Side-chain substitutions in a minibinder against the YonK domain-containing protein of Bacillus phage SPbeta

The starting design was an 83-residue helical minibinder that laid its first two helices against a largely helical surface of the Bacillus phage SPbeta YonK domain-containing protein. All structures and binding outcomes described here came from computation rather than measurement.

Target sequence: MQGILGAVGKALITLQEAGEVIIEKTDELYLDEITYYVEETLKGVKAAYKIEEIEPKVKLKITLQ

Starting design: DETIIFEFLKVILQILLLARAVGGGGSLKKILRFILNIFQEIDNEKDPKDADELMRRQFPQFQKIKKKLEKAKKKQEKKKKKQ

Modelled complex:
């Protein structure tokens, strides 16, 4: 499990660097938790973004608009 | 504590967006490395209260980084308009 907030940090950095990030589960709990923190943070700074499910419950992509 | 987590994540993302806007180059690399190190330290804390304390302790420093980047962005915008 270790690294949930680390994973969120890396996702935010990737999102800023590339304009998009792919979040992939290693456990179902991690995907939902990482996505929750990333999405709520984006909402908190009023960033425009979209989320696309690449593979339901397994992999998704977040793109800055 | 979810409140401190989100306040911390928000200031981090604000820093990242500001650093991209001002074209940070080498300074951006240092900021990214520092941010990653802090997240590693947070994840290493086994007691949630210790992780919360670490975030609260680091928050003022990240606020100062954010303020510096905001000033740099305003200075850059002012310089462009004068040209």
């Amino acid at each position: 499990m270790q690294g949930i907030l680390g994973a969120v940090g890396k996702a935010l950095i990737t999102l800023q660097e590339a304009g998009e990030v792919i979040i992939e589960k290693t456990d179902e709990l991690y995907l939902d938790e990482i996505t929750y923190y990333v999405e709520e943070t984006l909402k908190g700074v009023k960033a425009a973004y979209k989320i696309e499910e690449i593979e339901p419950k397994v992999k998704l992509k977040i793109t800055l608009q | 504590d979810e409140t401190i987590i989100f306040e911390f994540l928000k200031v981090i993302l604000q820093i990242l967006l500001l650093a991209r806007a001002v074209g940070g180059g080498g300074s951006l690399k240092k900021i990214l490395r520092f941010i990653l190190n802090i997240f590693q330290e947070i994840d290493n804390e086994k007691d949630p209260k210790d992780a919360d304390e670490l975030m609260r302790r680091q928050f003022p420093q990240f606020q100062k980084i954010k303020k510096k980047l905001e000033k740099a962005k305003k200075k850059q915008e002012k310089k462009k308009k004068k040209q």

Along binder helix 1, Ile5, Phe6, Leu9, Leu13 and Leu16 covered a hydrophobic stretch that included target Val8, Leu12, Ile13, Tyr37 and Val45, with binder Glu2 and Arg20 at either end. On helix 2, Leu32 and Leu36 met target Ile13, while binder Phe39, Ile42 and Asp43 gathered around target Leu5. Each new design was made from, and compared with, the best so far, termed the parent.

The first substitution, I42V, greatly reduced predicted binding. Valine still touched target Leu5 from helix 2, as isoleucine had. Being one carbon smaller, it may have fitted less closely, but the contacts did not explain so large an effect.

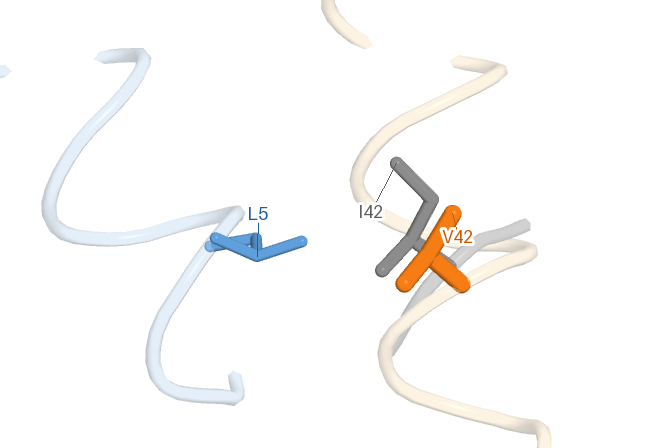
The I42V site beside target Leu5, with the old side chain in gray, the new one in orange and the target in blue. Each close-up shows one of several predicted models, with close polar atoms joined by dashes; only those that persist from model to model count as bonds in the text.

L13M and R20I, made together on helix 1, had a strongly negative predicted effect. Binder Leu13 had nestled among target Leu12, Thr41, Leu42 and Val45, and methionine exchanged Leu42 for Gln16. Binder Ile20 stayed against target Gln16 but had no polar group to offer its amide. Either substitution could have been responsible.

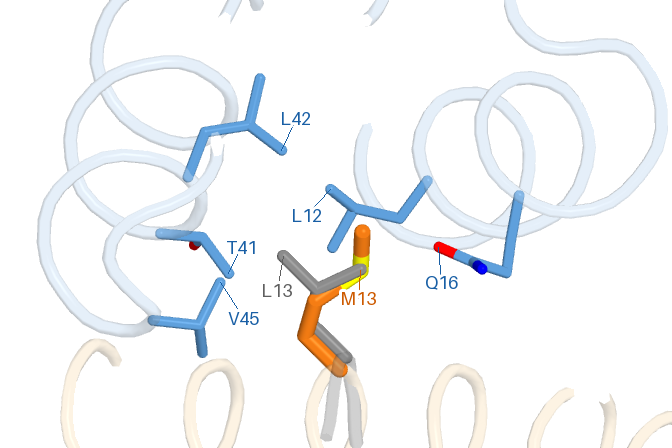
L13M with target Leu12, Gln16, Thr41, Leu42 and Val45.

With F39A, on helix 2, predicted binding was much weaker. The phenyl ring had spanned target Leu5 and Gly9, whereas alanine reached only Leu5. A glycine leaves a shallow hollow on a helix, which the ring probably served to cover.

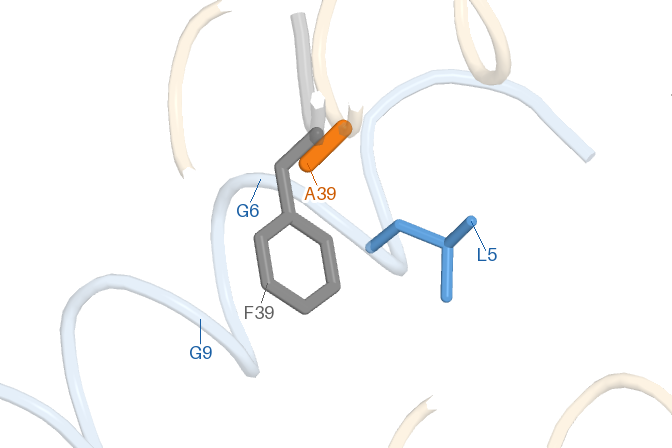
F39A with target Leu5, Gly6 and Gly9.

E53R, a charge reversal on helix 3, was predicted to be very harmful. Neither glutamate nor arginine made lasting contact with the target, so the interface offered no explanation.

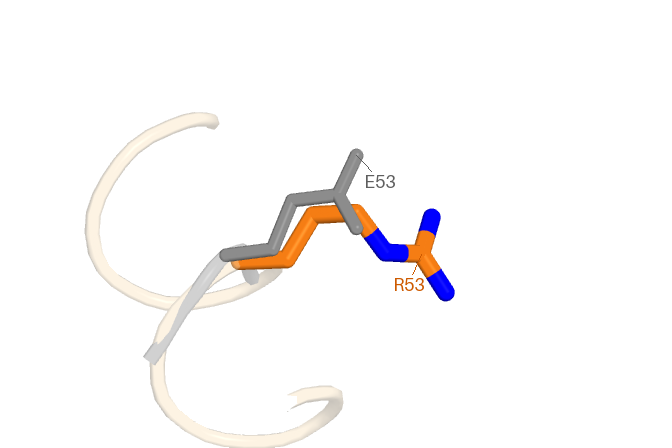
The E53R site, with no target residue near enough to be drawn.

Combining L16E on helix 1 with L36W on helix 2 sharply reduced predicted binding. Both leucines had touched target Ile13, and binder Leu16 also met target Leu12 and Gln16. The new design could not be placed reliably. A charge on this hydrophobic patch and crowding by tryptophan were both plausible causes.

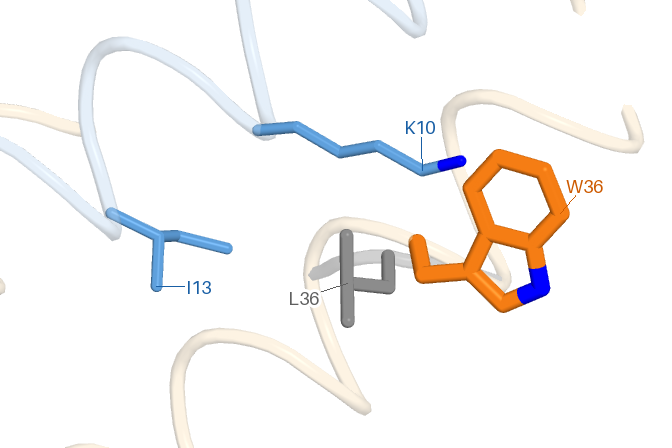
L36W laid onto the parent's pose, with target Lys10 and Ile13.

R20Q, on helix 1, made predicted binding far weaker. Glutamine remained against target Gln16, as arginine had been, and added a hydrogen bond to it, while binder Leu13 lost touch with target Leu12. These modest shifts did not readily account for the result.

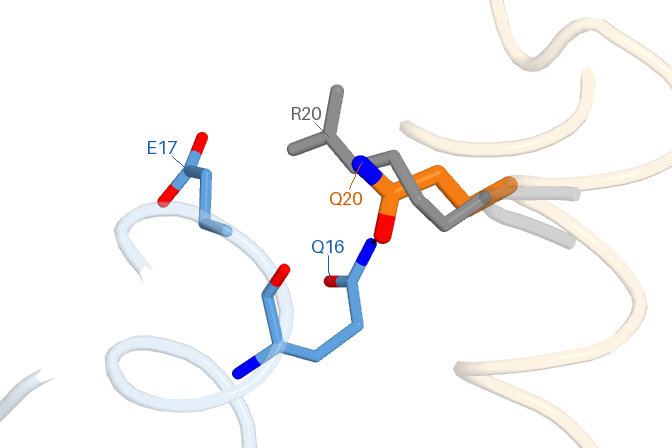
R20Q with target Gln16 and Glu17.

The predicted effect of D43L, on helix 2, was strongly negative. Aspartate had rested against target Gly3 and Leu5 and hydrogen-bonded to the backbone of Leu5 and Gly6, whereas the leucine design had no dependable pose. Backbone NH groups at the start of a helix lack their usual partners, and a carboxylate suits them well. Leucine cannot accept such bonds, so an anchor was probably lost.

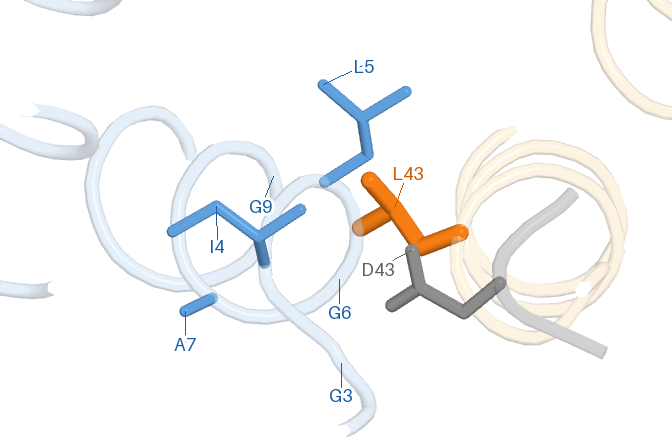
D43L laid onto the parent's pose, with target Gly3, Ile4, Leu5, Gly6, Ala7 and Gly9.

A design carrying E2K and F39K had much weaker predicted binding. In the parent, binder Glu2 hydrogen-bonded to target Tyr36 and binder Phe39 covered target Leu5 and Gly9. With the lysines, the binder's placement became uncertain. Removal of the ring echoed F39A, although its share of the loss could not be isolated.

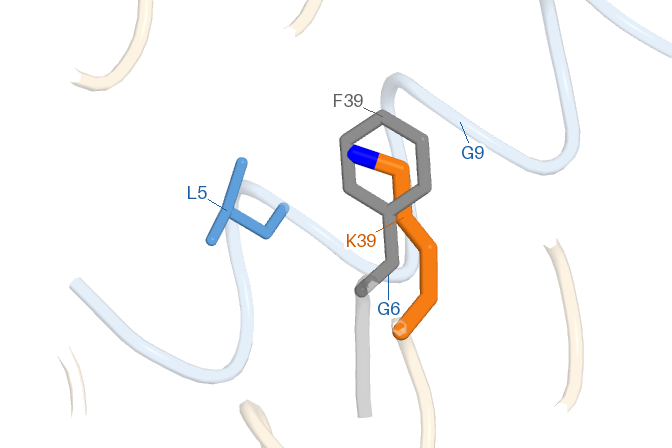
F39K with target Leu5, Gly6 and Gly9.

L28M and L32K, both on helix 2, improved predicted binding, and this design became the parent. Binder position 28 had no persistent target contact before or after. Binder Lys32 kept the leucine's contact with target Ile13 and added a hydrogen bond to Gln16 and a salt bridge with Glu17, while binder Leu36 gained target Gly9. Lysine's hydrocarbon stem and charged tip suit such a boundary between nonpolar and polar surface, though neither substitution was tested alone.

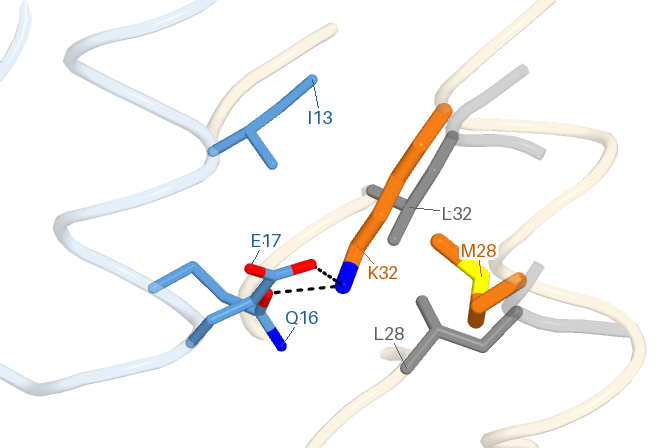
L32K and L28M with target Ile13, Gln16 and Glu17.

Pairing F6Y with L13A on helix 1 reduced predicted binding. Binder Phe6 had lain against target Tyr36, Tyr37 and Glu40, but tyrosine retained only Glu40. Alanine kept only target Val45 from the leucine's pocket, and binder Glu2 lost its hydrogen bond to target Tyr36. Sparser packing at either site may have contributed.

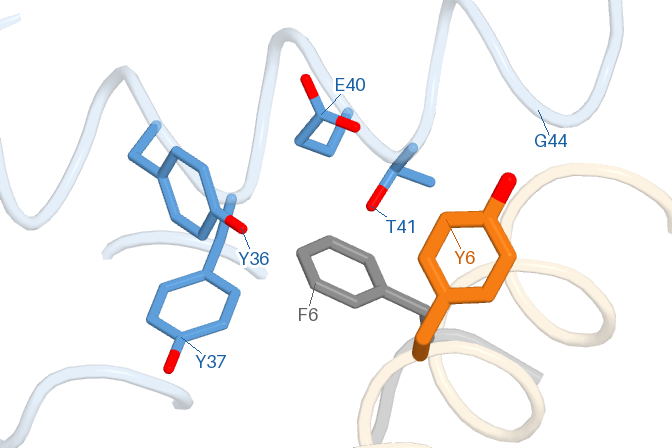
F6Y with target Tyr36, Tyr37, Glu40, Thr41 and Gly44.

L16Y was predicted to be highly harmful. Tyrosine kept target Ile13 and Gln16 and hydrogen-bonded to Glu17, but gave up Leu12. Binder Leu13 also left target Thr41 and Leu42, and binder Lys32 lost its bond to target Gln16. The ring may have been too bulky for helix 1 to sit as before.

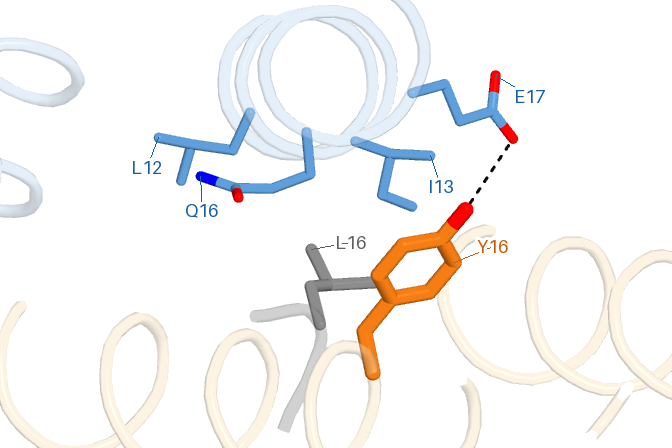
L16Y with target Leu12, Ile13, Gln16 and Glu17.

R20Q, repeated in the parent carrying Met28 and Lys32, left predicted binding essentially unchanged and was not retained. Arginine and glutamine each touched target Gln16 and hydrogen-bonded to its backbone. The contrast with the earlier R20Q design pointed to a dependence on context, perhaps because binder Lys32 now also held this edge of the target.

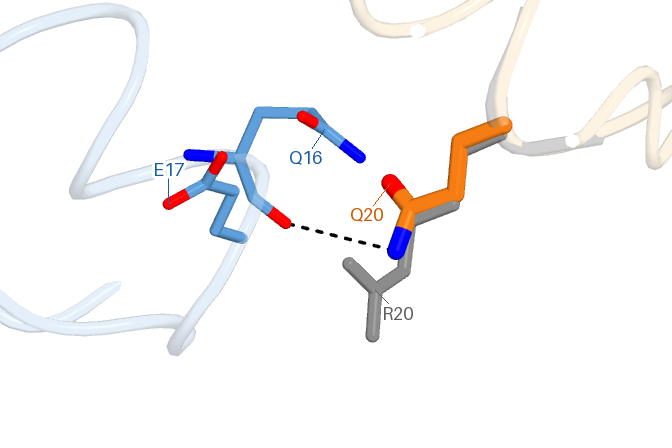
R20Q in the Met28 and Lys32 background, with target Gln16 and Glu17.

When E2L accompanied L16Y, predicted binding was greatly reduced. Binder position 2 traded its hydrogen bond to target Tyr36 for nonpolar contact with Tyr37. Binder Tyr16 again bonded to target Glu17, this time losing both Leu12 and Gln16. Since L16Y alone had a similar outcome, little could be inferred about E2L.

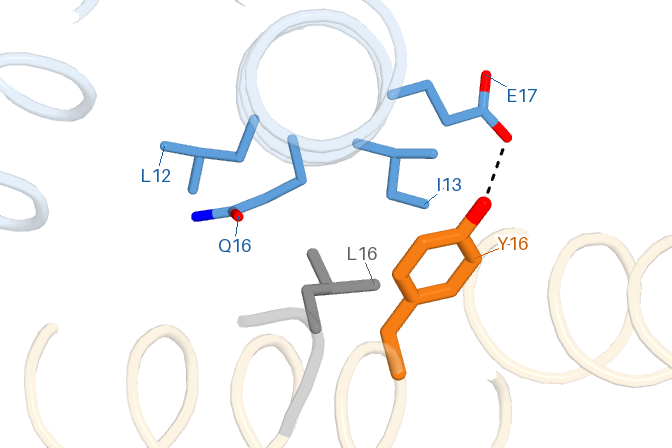
L16Y in the design carrying E2L, with target Leu12, Ile13, Gln16 and Glu17.

The predicted effect of L16I was roughly neutral, and the parent was kept. Isoleucine held target Ile13 and Gln16 and exchanged Leu12 for Glu17, while binder Leu9 picked up target Leu12. Binder Leu13 lost target Leu42 but stayed on Thr41. An aliphatic side chain of equal size could apparently be accommodated by its neighbours.

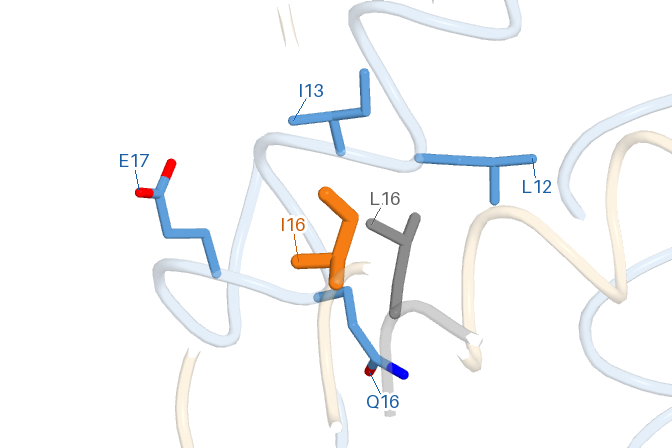
L16I with target Leu12, Ile13, Gln16 and Glu17.

K10P with L17K, on helix 1, was predicted to be harmless but brought no clear gain, so neither was carried forward. Proline touched target Thr41 instead of Gly44 and Val45, and binder Lys17 settled against target Gln16, which the leucine had only grazed. Proline usually strains a helix, and binder Leu13 lost target Leu42 and Val45, so the contacts left this tolerance unexplained.

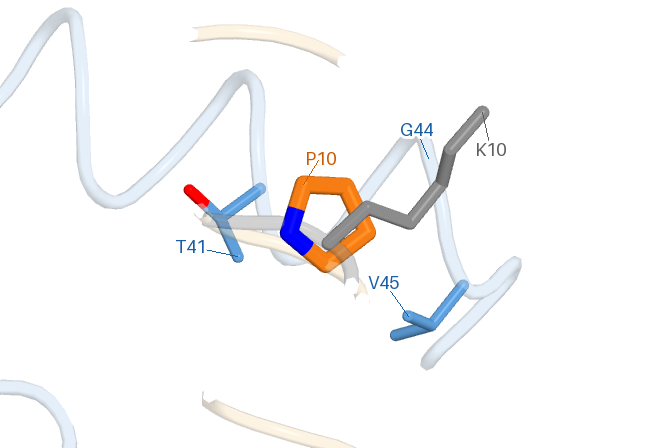
K10P with target Thr41, Gly44 and Val45.

Predicted binding was much weaker with L16F. Phenylalanine retained target Ile13 and Gln16 but not Leu12, and binder Leu13 came away from target Thr41 and Leu42, as with L16Y alone. This suggested that the difficulty with tyrosine had been its ring rather than its hydroxyl.

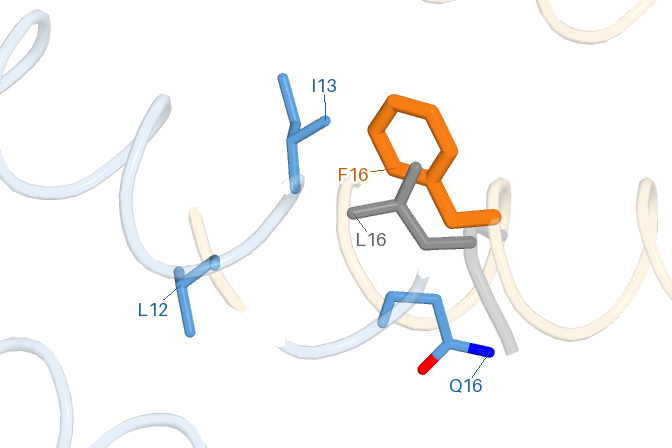
L16F with target Leu12, Ile13 and Gln16.

L17S and L36I together had a negative predicted effect. Binder position 17 only skimmed the target as either residue. Binder Leu36 had covered target Gly9, Lys10 and Ile13, whereas isoleucine met only Ile13. Branching nearer the backbone may have suited this surface less well, although a contribution from serine could not be excluded.

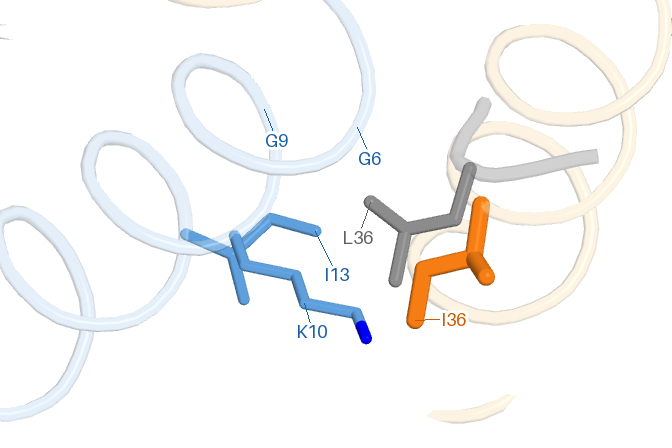
L36I with target Gly6, Gly9, Lys10 and Ile13.

The helix 2 substitutions K32Q and D43T greatly weakened predicted binding. Glutamine merely brushed target Ile13, Gln16 and Glu17, without the lysine's hydrogen bond or salt bridge. Threonine touched target Gln2 and lacked the aspartate's bonds to the backbone of target Leu5 and Gly6. Both polar attachments were lost together, so their costs could not be separated.

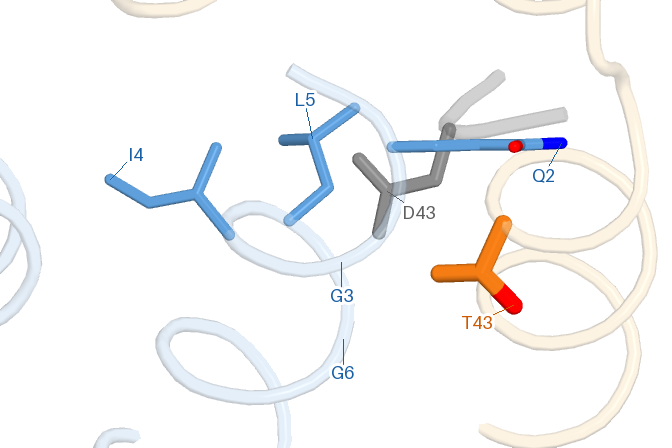
D43T with target Gln2, Gly3, Ile4, Leu5 and Gly6.

I5T, on helix 1, gave stronger predicted binding and was retained. Threonine leaned against target Tyr37 just as isoleucine had. A smaller, more polar residue may have suited this position near the binder's amino terminus, but no change in its contacts explained the gain.

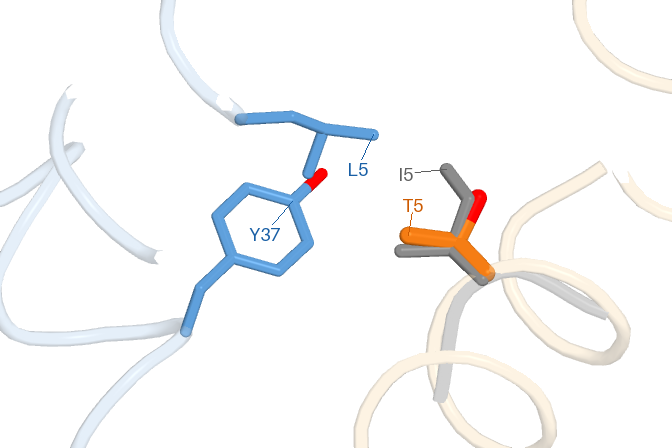
I5T with target Leu5 and Tyr37.

The best design overall therefore carried I5T, L28M and L32K. Its interface was modelled with confidence, and its predicted binding was much stronger than that of the starting design.

Final design: DETITFEFLKVILQILLLARAVGGGGSMKKIKRFILNIFQEIDNEKDPKDADELMRRQFPQFQKIKKKLEKAKKKQEKKKKKQ

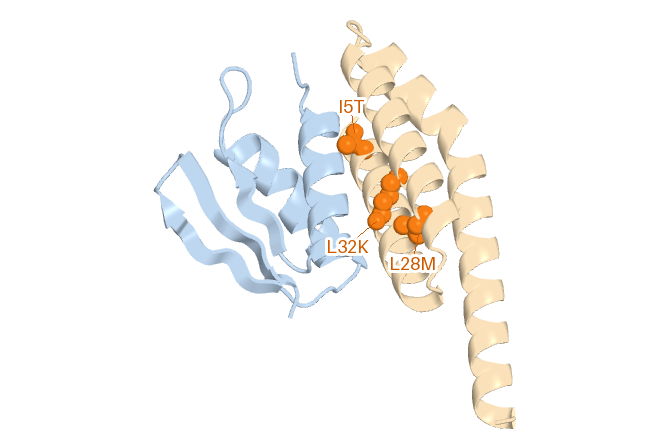
The final complex, with the target in pale blue, the binder in pale orange and the side chains introduced by I5T, L28M and L32K as orange spheres.

Taken together, the predictions favored a closely fitted hydrophobic centre with polar attachments at its edges. On binder helix 1, Phe6, Leu9 and Leu13 covered the surface around target Tyr37 and Thr41, position 16 suited leucine or isoleucine, and threonine was preferred to isoleucine at position 5. On helix 2, the favored arrangement placed Leu36 against target Ile13, the ring of binder Phe39 over target Leu5 and Gly9, and binder Ile42 alongside. Flanking these, binder Asp43 accepted hydrogen bonds from the start of a target helix, and binder Lys32 reached across target Ile13 to Gln16 and Glu17.

The predictions disfavored aromatic rings at binder position 16, smaller side chains at 39 and 42, a nonpolar residue at 43 and arginine at 53. Designs replacing binder Leu13 or Leu36 also lost predicted binding, although each carried a second substitution. Arginine was the safer choice at binder position 20, where glutamine was tolerated only alongside Met28 and Lys32.